Student: The target is a GIY-YIG domain-containing protein from Gammaproteobacteria.

Target sequence: MNADKPWFIYLLRCADNSLYAGVTTDISRRLLEHNTCNVKGAKYTRVRRPVTLAYAEPANTRQQACQREYQIRKLSKTKKEQLVNSYIKTQL

Starting antibody Fv: VH: QVQLVQSGAEVKKPGSSVKVSCKASGYDFVGISISWVRQAPGQGLEYLGYIYPRTDYINYNEKFKGRVTITADKSTSTAYMELSSLRSEDTAVYYCARVIDFGTMTLAMDVWGQGTMVTVSS VL: DVVMTQSPLSLPVTLGQPASISCRSSQSLLNDFGVNALNWFQQRPGQSPRRLIYKASNRASGVPDRFSGSGSGTDFTLKISRVEAEDVGVYYCMQGTPDSVTFGQGTKLEIK

Co-folded model of the target and the binder:
Amino acid sequence: MNADKPWFIYLLRCADNSLYAGVTTDISRRLLEHNTCNVKGAKYTRVRRPVTLAYAEPANTRQQACQREYQIRKLSKTKKEQLVNSYIKTQL
Amino acid sequence: QVQLVQSGAEVKKPGSSVKVSCKASGYDFVGISISWVRQAPGQGLEYLGYIYPRTDYINYNEKFKGRVTITADKSTSTAYMELSSLRSEDTAVYYCARVIDFGTMTLAMDVWGQGTMVTVSS
Amino acid sequence: DVVMTQSPLSLPVTLGQPASISCRSSQSLLNDFGVNALNWFQQRPGQSPRRLIYKASNRASGVPDRFSGSGSGTDFTLKISRVEAEDVGVYYCMQGTPDSVTFGQGTKLEIK
Repeated sequence: MNADKPWFIYLLRCADNSLYAGVTTDISRRLLEHNTCNVKGAKYTRVRRPVTLAYAEPANTRQQACQREYQIRKLSKTKKEQLVNSYIKTQL
Repeated sequence: QVQLVQSGAEVKKPGSSVKVSCKASGYDFVGISISWVRQAPGQGLEYLGYIYPRTDYINYNEKFKGRVTITADKSTSTAYMELSSLRSEDTAVYYCARVIDFGTMTLAMDVWGQGTMVTVSS
Repeated sequence: DVVMTQSPLSLPVTLGQPASISCRSSQSLLNDFGVNALNWFQQRPGQSPRRLIYKASNRASGVPDRFSGSGSGTDFTLKISRVEAEDVGVYYCMQGTPDSVTFGQGTKLEIK
């Protein structure tokens, strides 16, 4: 199970309601870095704290994750919001 | 209207392979994972693995790694599970189930297929 | 690996009486987002499993309010406030994360 740990492509909801895209193997660690670490975080999220996880999907390799991240970054805000509202959010 | 429809029952000989299909409809197939779960007669549920079709990420239950192959065909919205080197102990009903809730990093199975009986006998 | 242990494994109940099923995890299921990765499923005789409870305490759509889930961390409970004939079947707890999915052994609920 742990030998095939996924890469994750994620979106963070920032305090100004914007969405930030990234990739990681450890979403919990990366989220903590974005919220608390001024060296390992990102400039964009540092000035828009707190941030929360809004979307995640797995990928097999770093290369696939980075390619998917690039595709997501090119989406309009409306389409990024559609990803956030996809079936991954359980219908109540 | 979300629906998972599985292929029909199979009778197989020991040492052969079986491939079960799961056709999804009523939702965006590529964006939601499909899992496979089996149940031997009179026994409990046993997880086999899941696939996220958009990226082909697969999680396998380590017990079955090397014998189970899970795939997805995005053009037909169909997931597949293939089990090789079959033994009589592999006689079971095989289910597919839709997996949701990546946003909280907690997985749930919200829609199940009807099941496919696989019987392994000589 | 996470081990899920249910008790009892067999649960005979008189109609109209309450029922309680325990599920214990070998590791905490409370994640860094404050959510418990614990589900409950019902399997009626001859049918596919049906989701009852997700995130430990949330009822799935269409599940009667006589079903409730509780607990956090390692100890979880499914309760049926008044058992009806249609509740006969096997009940499973399941933990699920992107890295790991494990079912409990099941609890067979029967009417006395």

Tutor: Every structure and binding outcome here comes from prediction, not measurement.

Student: With each chain numbered sequentially, what does heavy Tyr57→Glu/Asp101→Ile do?

Tutor: Predicted affinity falls sharply, so the starting design remains our reference. There, heavy Tyr57 in CDR-H2 lies against target Pro6, Pro58, Ala59 and Asn60 and hydrogen-bonds to the backbone of target Asp4. Heavy Asp101 in CDR-H3 only grazes target Thr90. The variant cannot be placed reliably, so its contacts are unknown. Trading a broad aromatic ring for a charged group plausibly costs packing, but neither swap can be blamed alone.

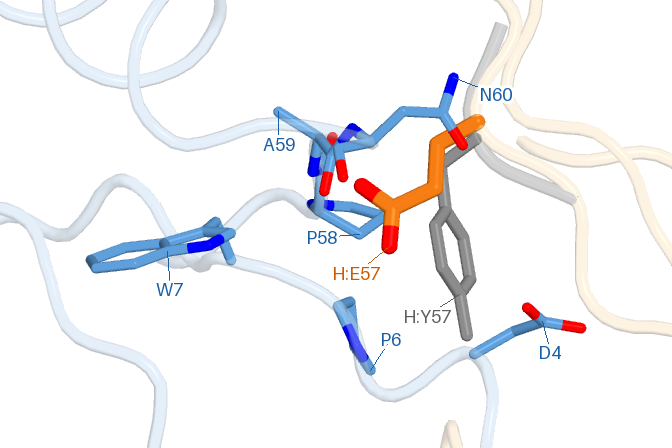
Heavy Tyr57→Glu is laid onto the starting pose, with the old side chain gray, the new one orange, and target residues including Asp4, Pro6, Pro58 and Asn60 blue. Dashes in these pictures mark polar contacts in a single prediction; the text follows the consensus of the predictions, so the two can differ.

Student: What about heavy Gly103→Leu?

Tutor: This variant is predicted to bind much more tightly and becomes the reference. Glycine at this CDR-H3 position hardly reaches target Leu53, whereas leucine nestles against Leu53 and Ala54 on a target strand and Tyr87 on a target helix. It probably covers a nonpolar patch that glycine leaves bare. The gain comes despite the loss of hydrogen bonds from the heavy Thr55 backbone to target Asn60 and from heavy Tyr57 to target Asp4, along with heavy Lys65's salt bridge to that aspartate.

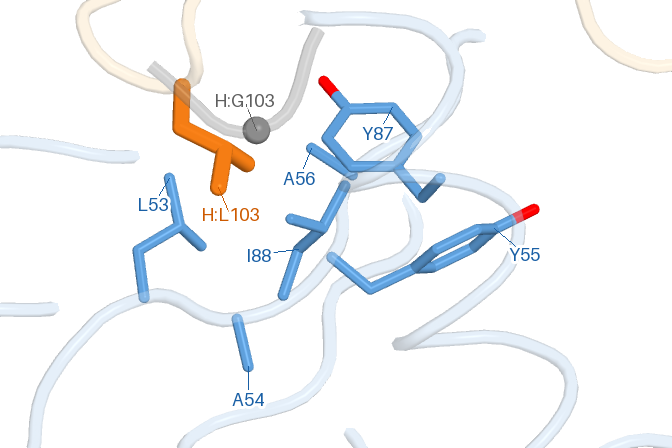
Heavy Gly103→Leu is shown with target Leu53, Ala54, Tyr87 and their neighbors.

Student: How does heavy Ile58→Thr compare?

Tutor: It scores about level with the reference and is not kept. Isoleucine in CDR-H2 just brushes target Asn60, while threonine hydrogen-bonds to it through the backbone, which needs no particular side chain. Meanwhile, heavy Ile100 loses its packing against target Thr90.

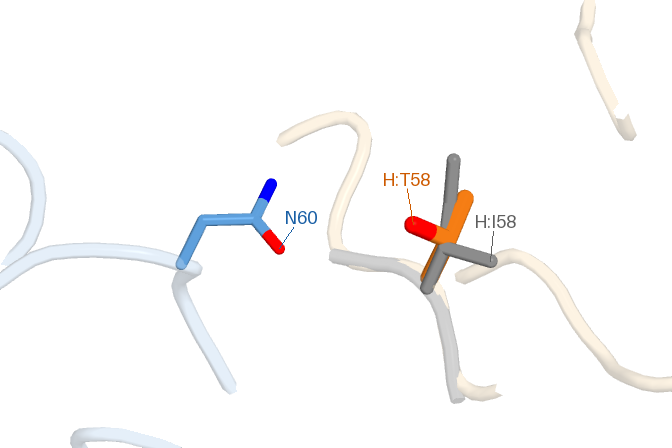
Heavy Ile58→Thr appears beside target Asn60.

Student: And light Asp99→Ile/Val101→Ile?

Tutor: Computed binding goes up, and both CDR-L3 swaps join the reference. Light Asp99 forms a salt bridge with target Lys5 in the starting design, but by this stage it merely skims target Pro6. Isoleucine settles against that proline's nonpolar ring. Light position 101 makes no lasting target contact with either side chain. The new packing may help, though an indirect effect of light Ile101 on the loop cannot be separated from it.

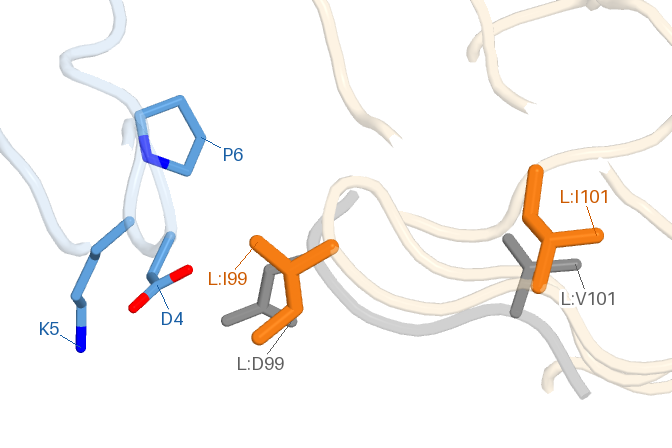
Light Asp99→Ile/Val101→Ile is shown with target Asp4, Lys5 and Pro6.

Student: What happens with heavy Asp101→Leu?

Tutor: Predicted affinity rises a great deal, making this the reference. The aspartate has a backbone hydrogen bond to target Gln91. Leucine keeps it, adds another to target Tyr87, and rests its side chain on target Ala56. Elsewhere, heavy Ile58 gains a backbone hydrogen bond to target Asn60 and heavy Leu103 regains a lapsed contact with target Ala54, while heavy Phe102 loses a backbone hydrogen bond to target Gln91.

A hydrocarbon probably suits this spot better than a carboxylate, which is costly to pull out of water. The earlier isoleucine here came with the loss of heavy Tyr57, so it says little against that reading.

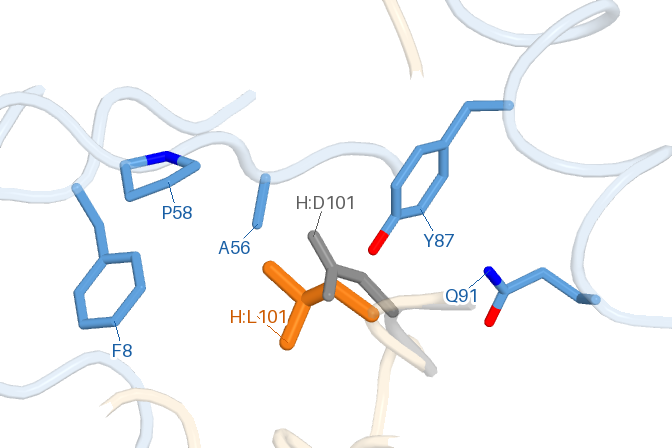
Heavy Asp101→Leu is shown among target Phe8, Ala56, Pro58, Tyr87 and Gln91.

Student: Where does light Asp32→His land?

Tutor: Computed binding hardly moves, so aspartate stays. Both residues touch target Ser28 from CDR-L1, but only aspartate hydrogen-bonds to it. That bond seems to add little, perhaps because water can stand in for it.

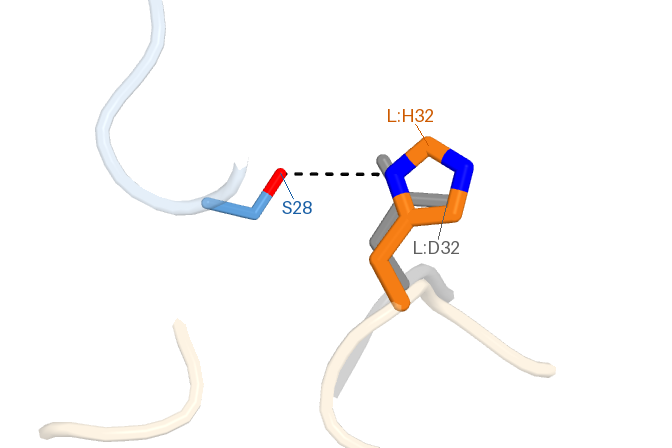
Light Asp32→His appears next to target Ser28.

Student: What does heavy Asp56→Gly do?

Tutor: Predicted affinity is about the same, and the reference stands. This CDR-H2 residue hydrogen-bonds to target Asn60 through its backbone, which glycine also does without a side chain.

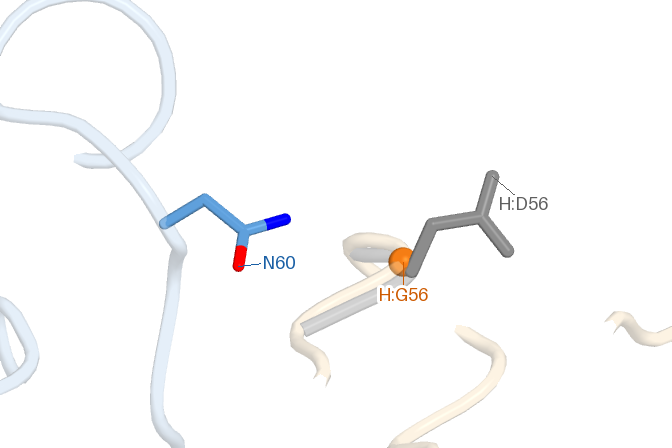
Heavy Asp56→Gly is drawn with target Asn60.

Student: How about light Ile99→Val?

Tutor: It scores alongside the reference, which keeps isoleucine. Valine is a carbon smaller but still lies against target Pro6, so the extra bulk appears unnecessary for that contact.

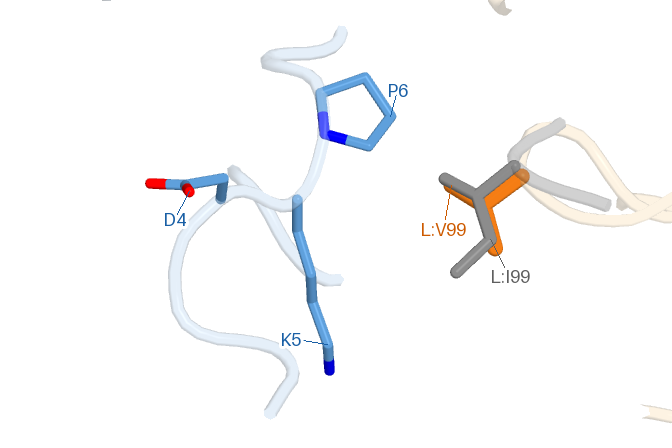
Light Ile99→Val is shown near target Asp4, Lys5 and Pro6.

Student: And light Ala37→Pro?

Tutor: There is no real change in computed binding, and the swap is left behind. Neither residue at this CDR-L1 position engages the target consistently. Proline restricts the backbone, but the loop seems to accommodate it.

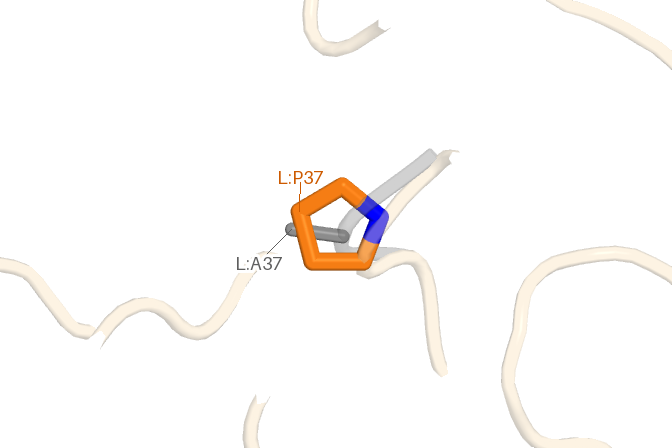
Light Ala37→Pro is shown with no target residue close enough to draw.

Student: What comes of heavy Leu103→Val?

Tutor: The variant is predicted to bind about as tightly, and leucine stays. By now leucine touches target Leu53, Ala54, Tyr55 and Tyr87, with a backbone hydrogen bond to target Gln91. The shorter valine gives up Ala54 and Tyr55 but holds the rest, while light Phe33 picks up contact with target Leu31.

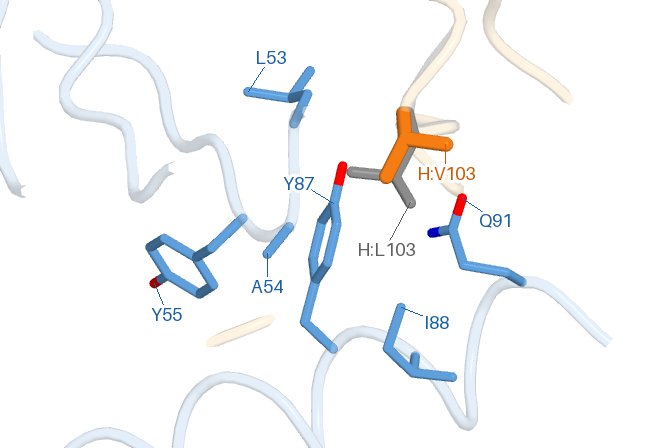
Heavy Leu103→Val appears with target residues including Leu53, Ala54, Tyr55 and Tyr87.

Student: And heavy Leu103→Ile, at the same position?

Tutor: Predicted affinity holds steady, so the reference is unchanged. Isoleucine also lets go of target Ala54 and Tyr55 while retaining Leu53 and Tyr87, and its backbone bonds to target Tyr87 as well as Gln91. Since leucine, valine and isoleucine fare alike, the advantage over glycine probably lies in a nonpolar side chain spanning target Leu53 and Tyr87.

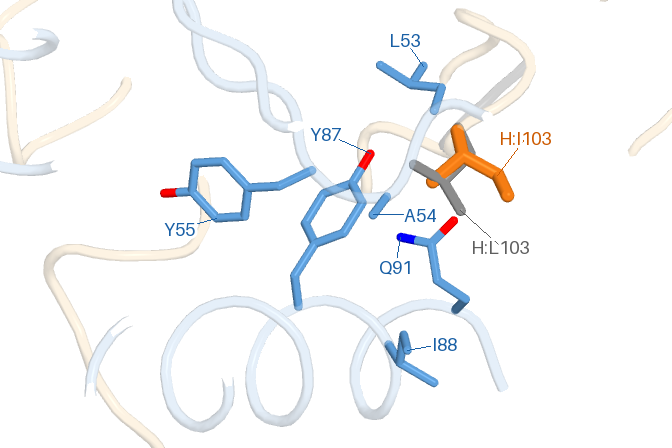
Heavy Leu103→Ile is drawn with target residues including Leu53, Tyr87 and Gln91.

Student: How does light Thr97→Asp fare?

Tutor: It scores roughly even and is not carried forward. This CDR-L3 position has no persistent target contact before or after, so the added charge apparently finds little there to attract or repel.

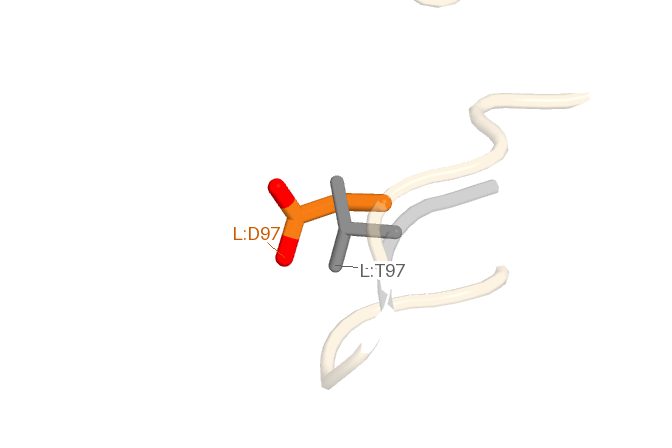
Light Thr97→Asp is shown without target residues, as none lies near enough.

Student: What about heavy Tyr52→Trp/Met105→Val?

Tutor: This variant is predicted to bind more weakly, and both swaps are dropped. Tryptophan in CDR-H2 keeps tyrosine's hydrogen bond to target Glu57 and its packing against target Glu57 and Pro58. Valine in CDR-H3, like methionine, meets target Phe8 and Ile27. Heavy Leu103 even adds packing against target Gln91, so the contacts do not explain the decline. The larger ring or the shorter valine may fit less well, but neither is tested alone.

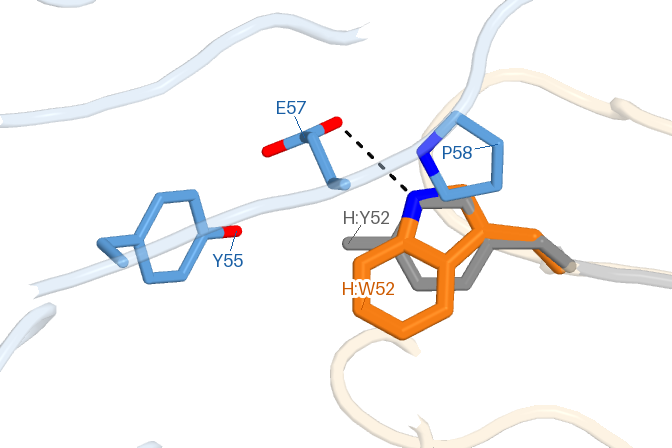
Heavy Tyr52→Trp is shown beside target Tyr55, Glu57 and Pro58.

Student: What is the effect of light Phe33→Trp?

Tutor: Computed binding stays about where it is, and phenylalanine remains. Either ring leans from CDR-L1 onto Ile27 and Ser28 in a target helix, and the larger one finds no additional partner.

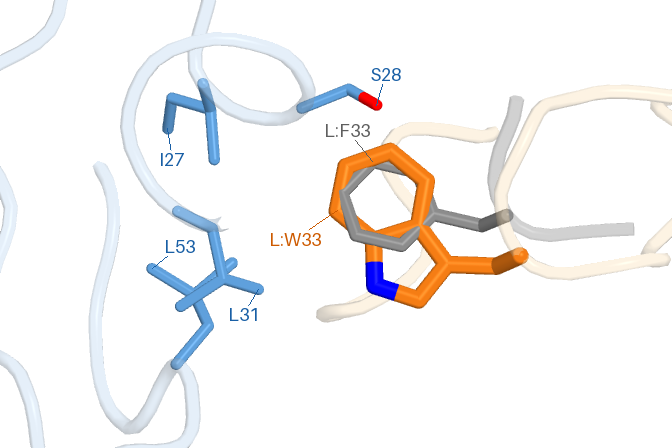
Light Phe33→Trp appears with target Ile27, Ser28, Leu31 and Leu53.

Student: And heavy Asp56→Leu?

Tutor: It scores much like the reference, which retains aspartate. The backbone hydrogen bond to target Asn60 persists, and leucine adds no packing. With aspartate, glycine and leucine all comparable, this position seems to work through its main chain.

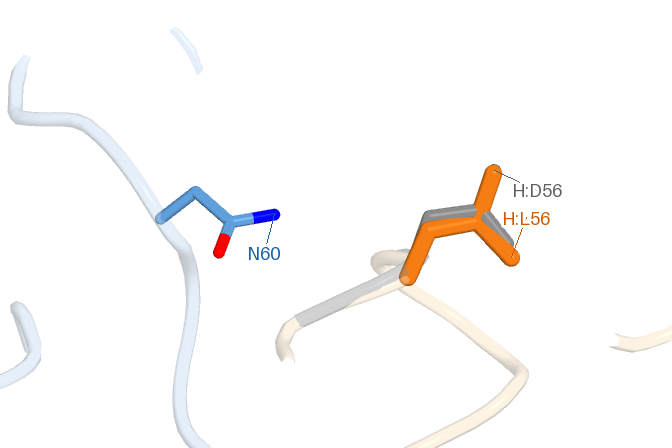
Heavy Asp56→Leu is shown next to target Asn60.

Student: How does heavy Phe102→Tyr turn out?

Tutor: Predicted affinity is essentially unchanged, so the swap is not adopted. Both rings rest against target Gln91 from CDR-H3, and tyrosine's hydroxyl gains no hydrogen bond to the target.

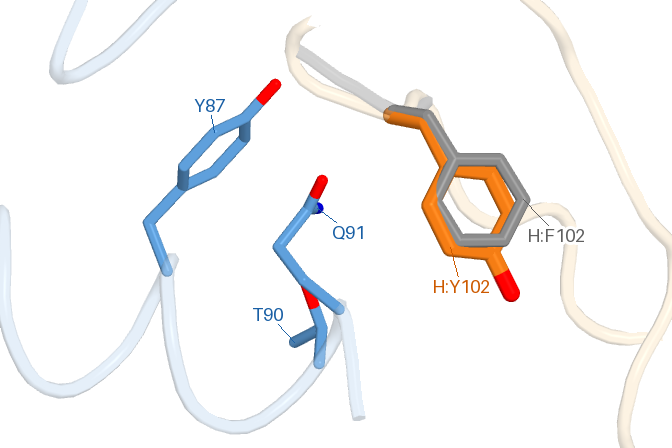
Heavy Phe102→Tyr is drawn with target Tyr87, Thr90 and Gln91.

Student: What happens with heavy Tyr52→Phe/light Ile99→Glu?

Tutor: Computed binding is about equal, and the reference holds. Heavy Phe52 loses the hydrogen bond to target Glu57 but still lies against Glu57 and Pro58, suggesting the hydroxyl is dispensable. Light Glu99 trades contact with target Pro6 for packing against target Lys5. The swaps could offset each other, but the result cautions against assuming that light position 99 must be nonpolar.

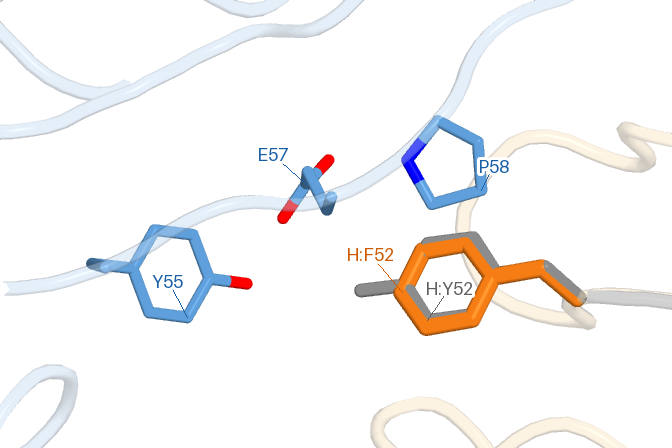
Heavy Tyr52→Phe appears with target Tyr55, Glu57 and Pro58.

Student: Which design ranks highest overall?

Tutor: The one carrying heavy Asp101→Leu/Gly103→Leu and light Asp99→Ile/Val101→Ile. It is predicted to bind far more tightly than the start, with a confidently modelled interface.

Its sequence: VH: QVQLVQSGAEVKKPGSSVKVSCKASGYDFVGISISWVRQAPGQGLEYLGYIYPRTDYINYNEKFKGRVTITADKSTSTAYMELSSLRSEDTAVYYCARVILFLTMTLAMDVWGQGTMVTVSS VL: DVVMTQSPLSLPVTLGQPASISCRSSQSLLNDFGVNALNWFQQRPGQSPRRLIYKASNRASGVPDRFSGSGSGTDFTLKISRVEAEDVGVYYCMQGTPISITFGQGTKLEIK

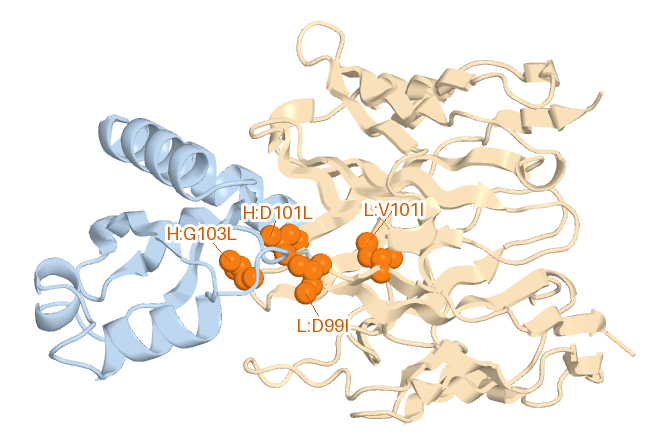
The whole final complex is shown with the target pale blue, the binder pale orange, and side chains that differ from the start as orange spheres.

Student: So what does this target want from a binder?

Tutor: The predictions most clearly favor nonpolar side chains in CDR-H3: leucine at heavy 101 against target Ala56, and leucine, isoleucine or valine at heavy 103 across target Leu53 and Tyr87. Backbone hydrogen bonds to target Tyr87 and Gln91 accompany that packing.

In CDR-H2, they favor keeping heavy Tyr57 against target Pro6 and Pro58, and tyrosine or perhaps phenylalanine at heavy 52. Heavy Arg54 forms a salt bridge with target Glu57, though no swap tests it. Target Phe8 and Ile27 meet heavy Met105, and an aromatic ring at light 33 covers target Ile27 and Ser28. The isoleucines at light 99 and 101 are favored as a pair, with some latitude at 99.

The predictions argue against glycine at heavy 103, aspartate at heavy 101, and the heavy combinations Tyr57→Glu/Asp101→Ile and Tyr52→Trp/Met105→Val. They show little to gain from side-chain swaps where only the backbone engages the target, as at heavy 56 and 58.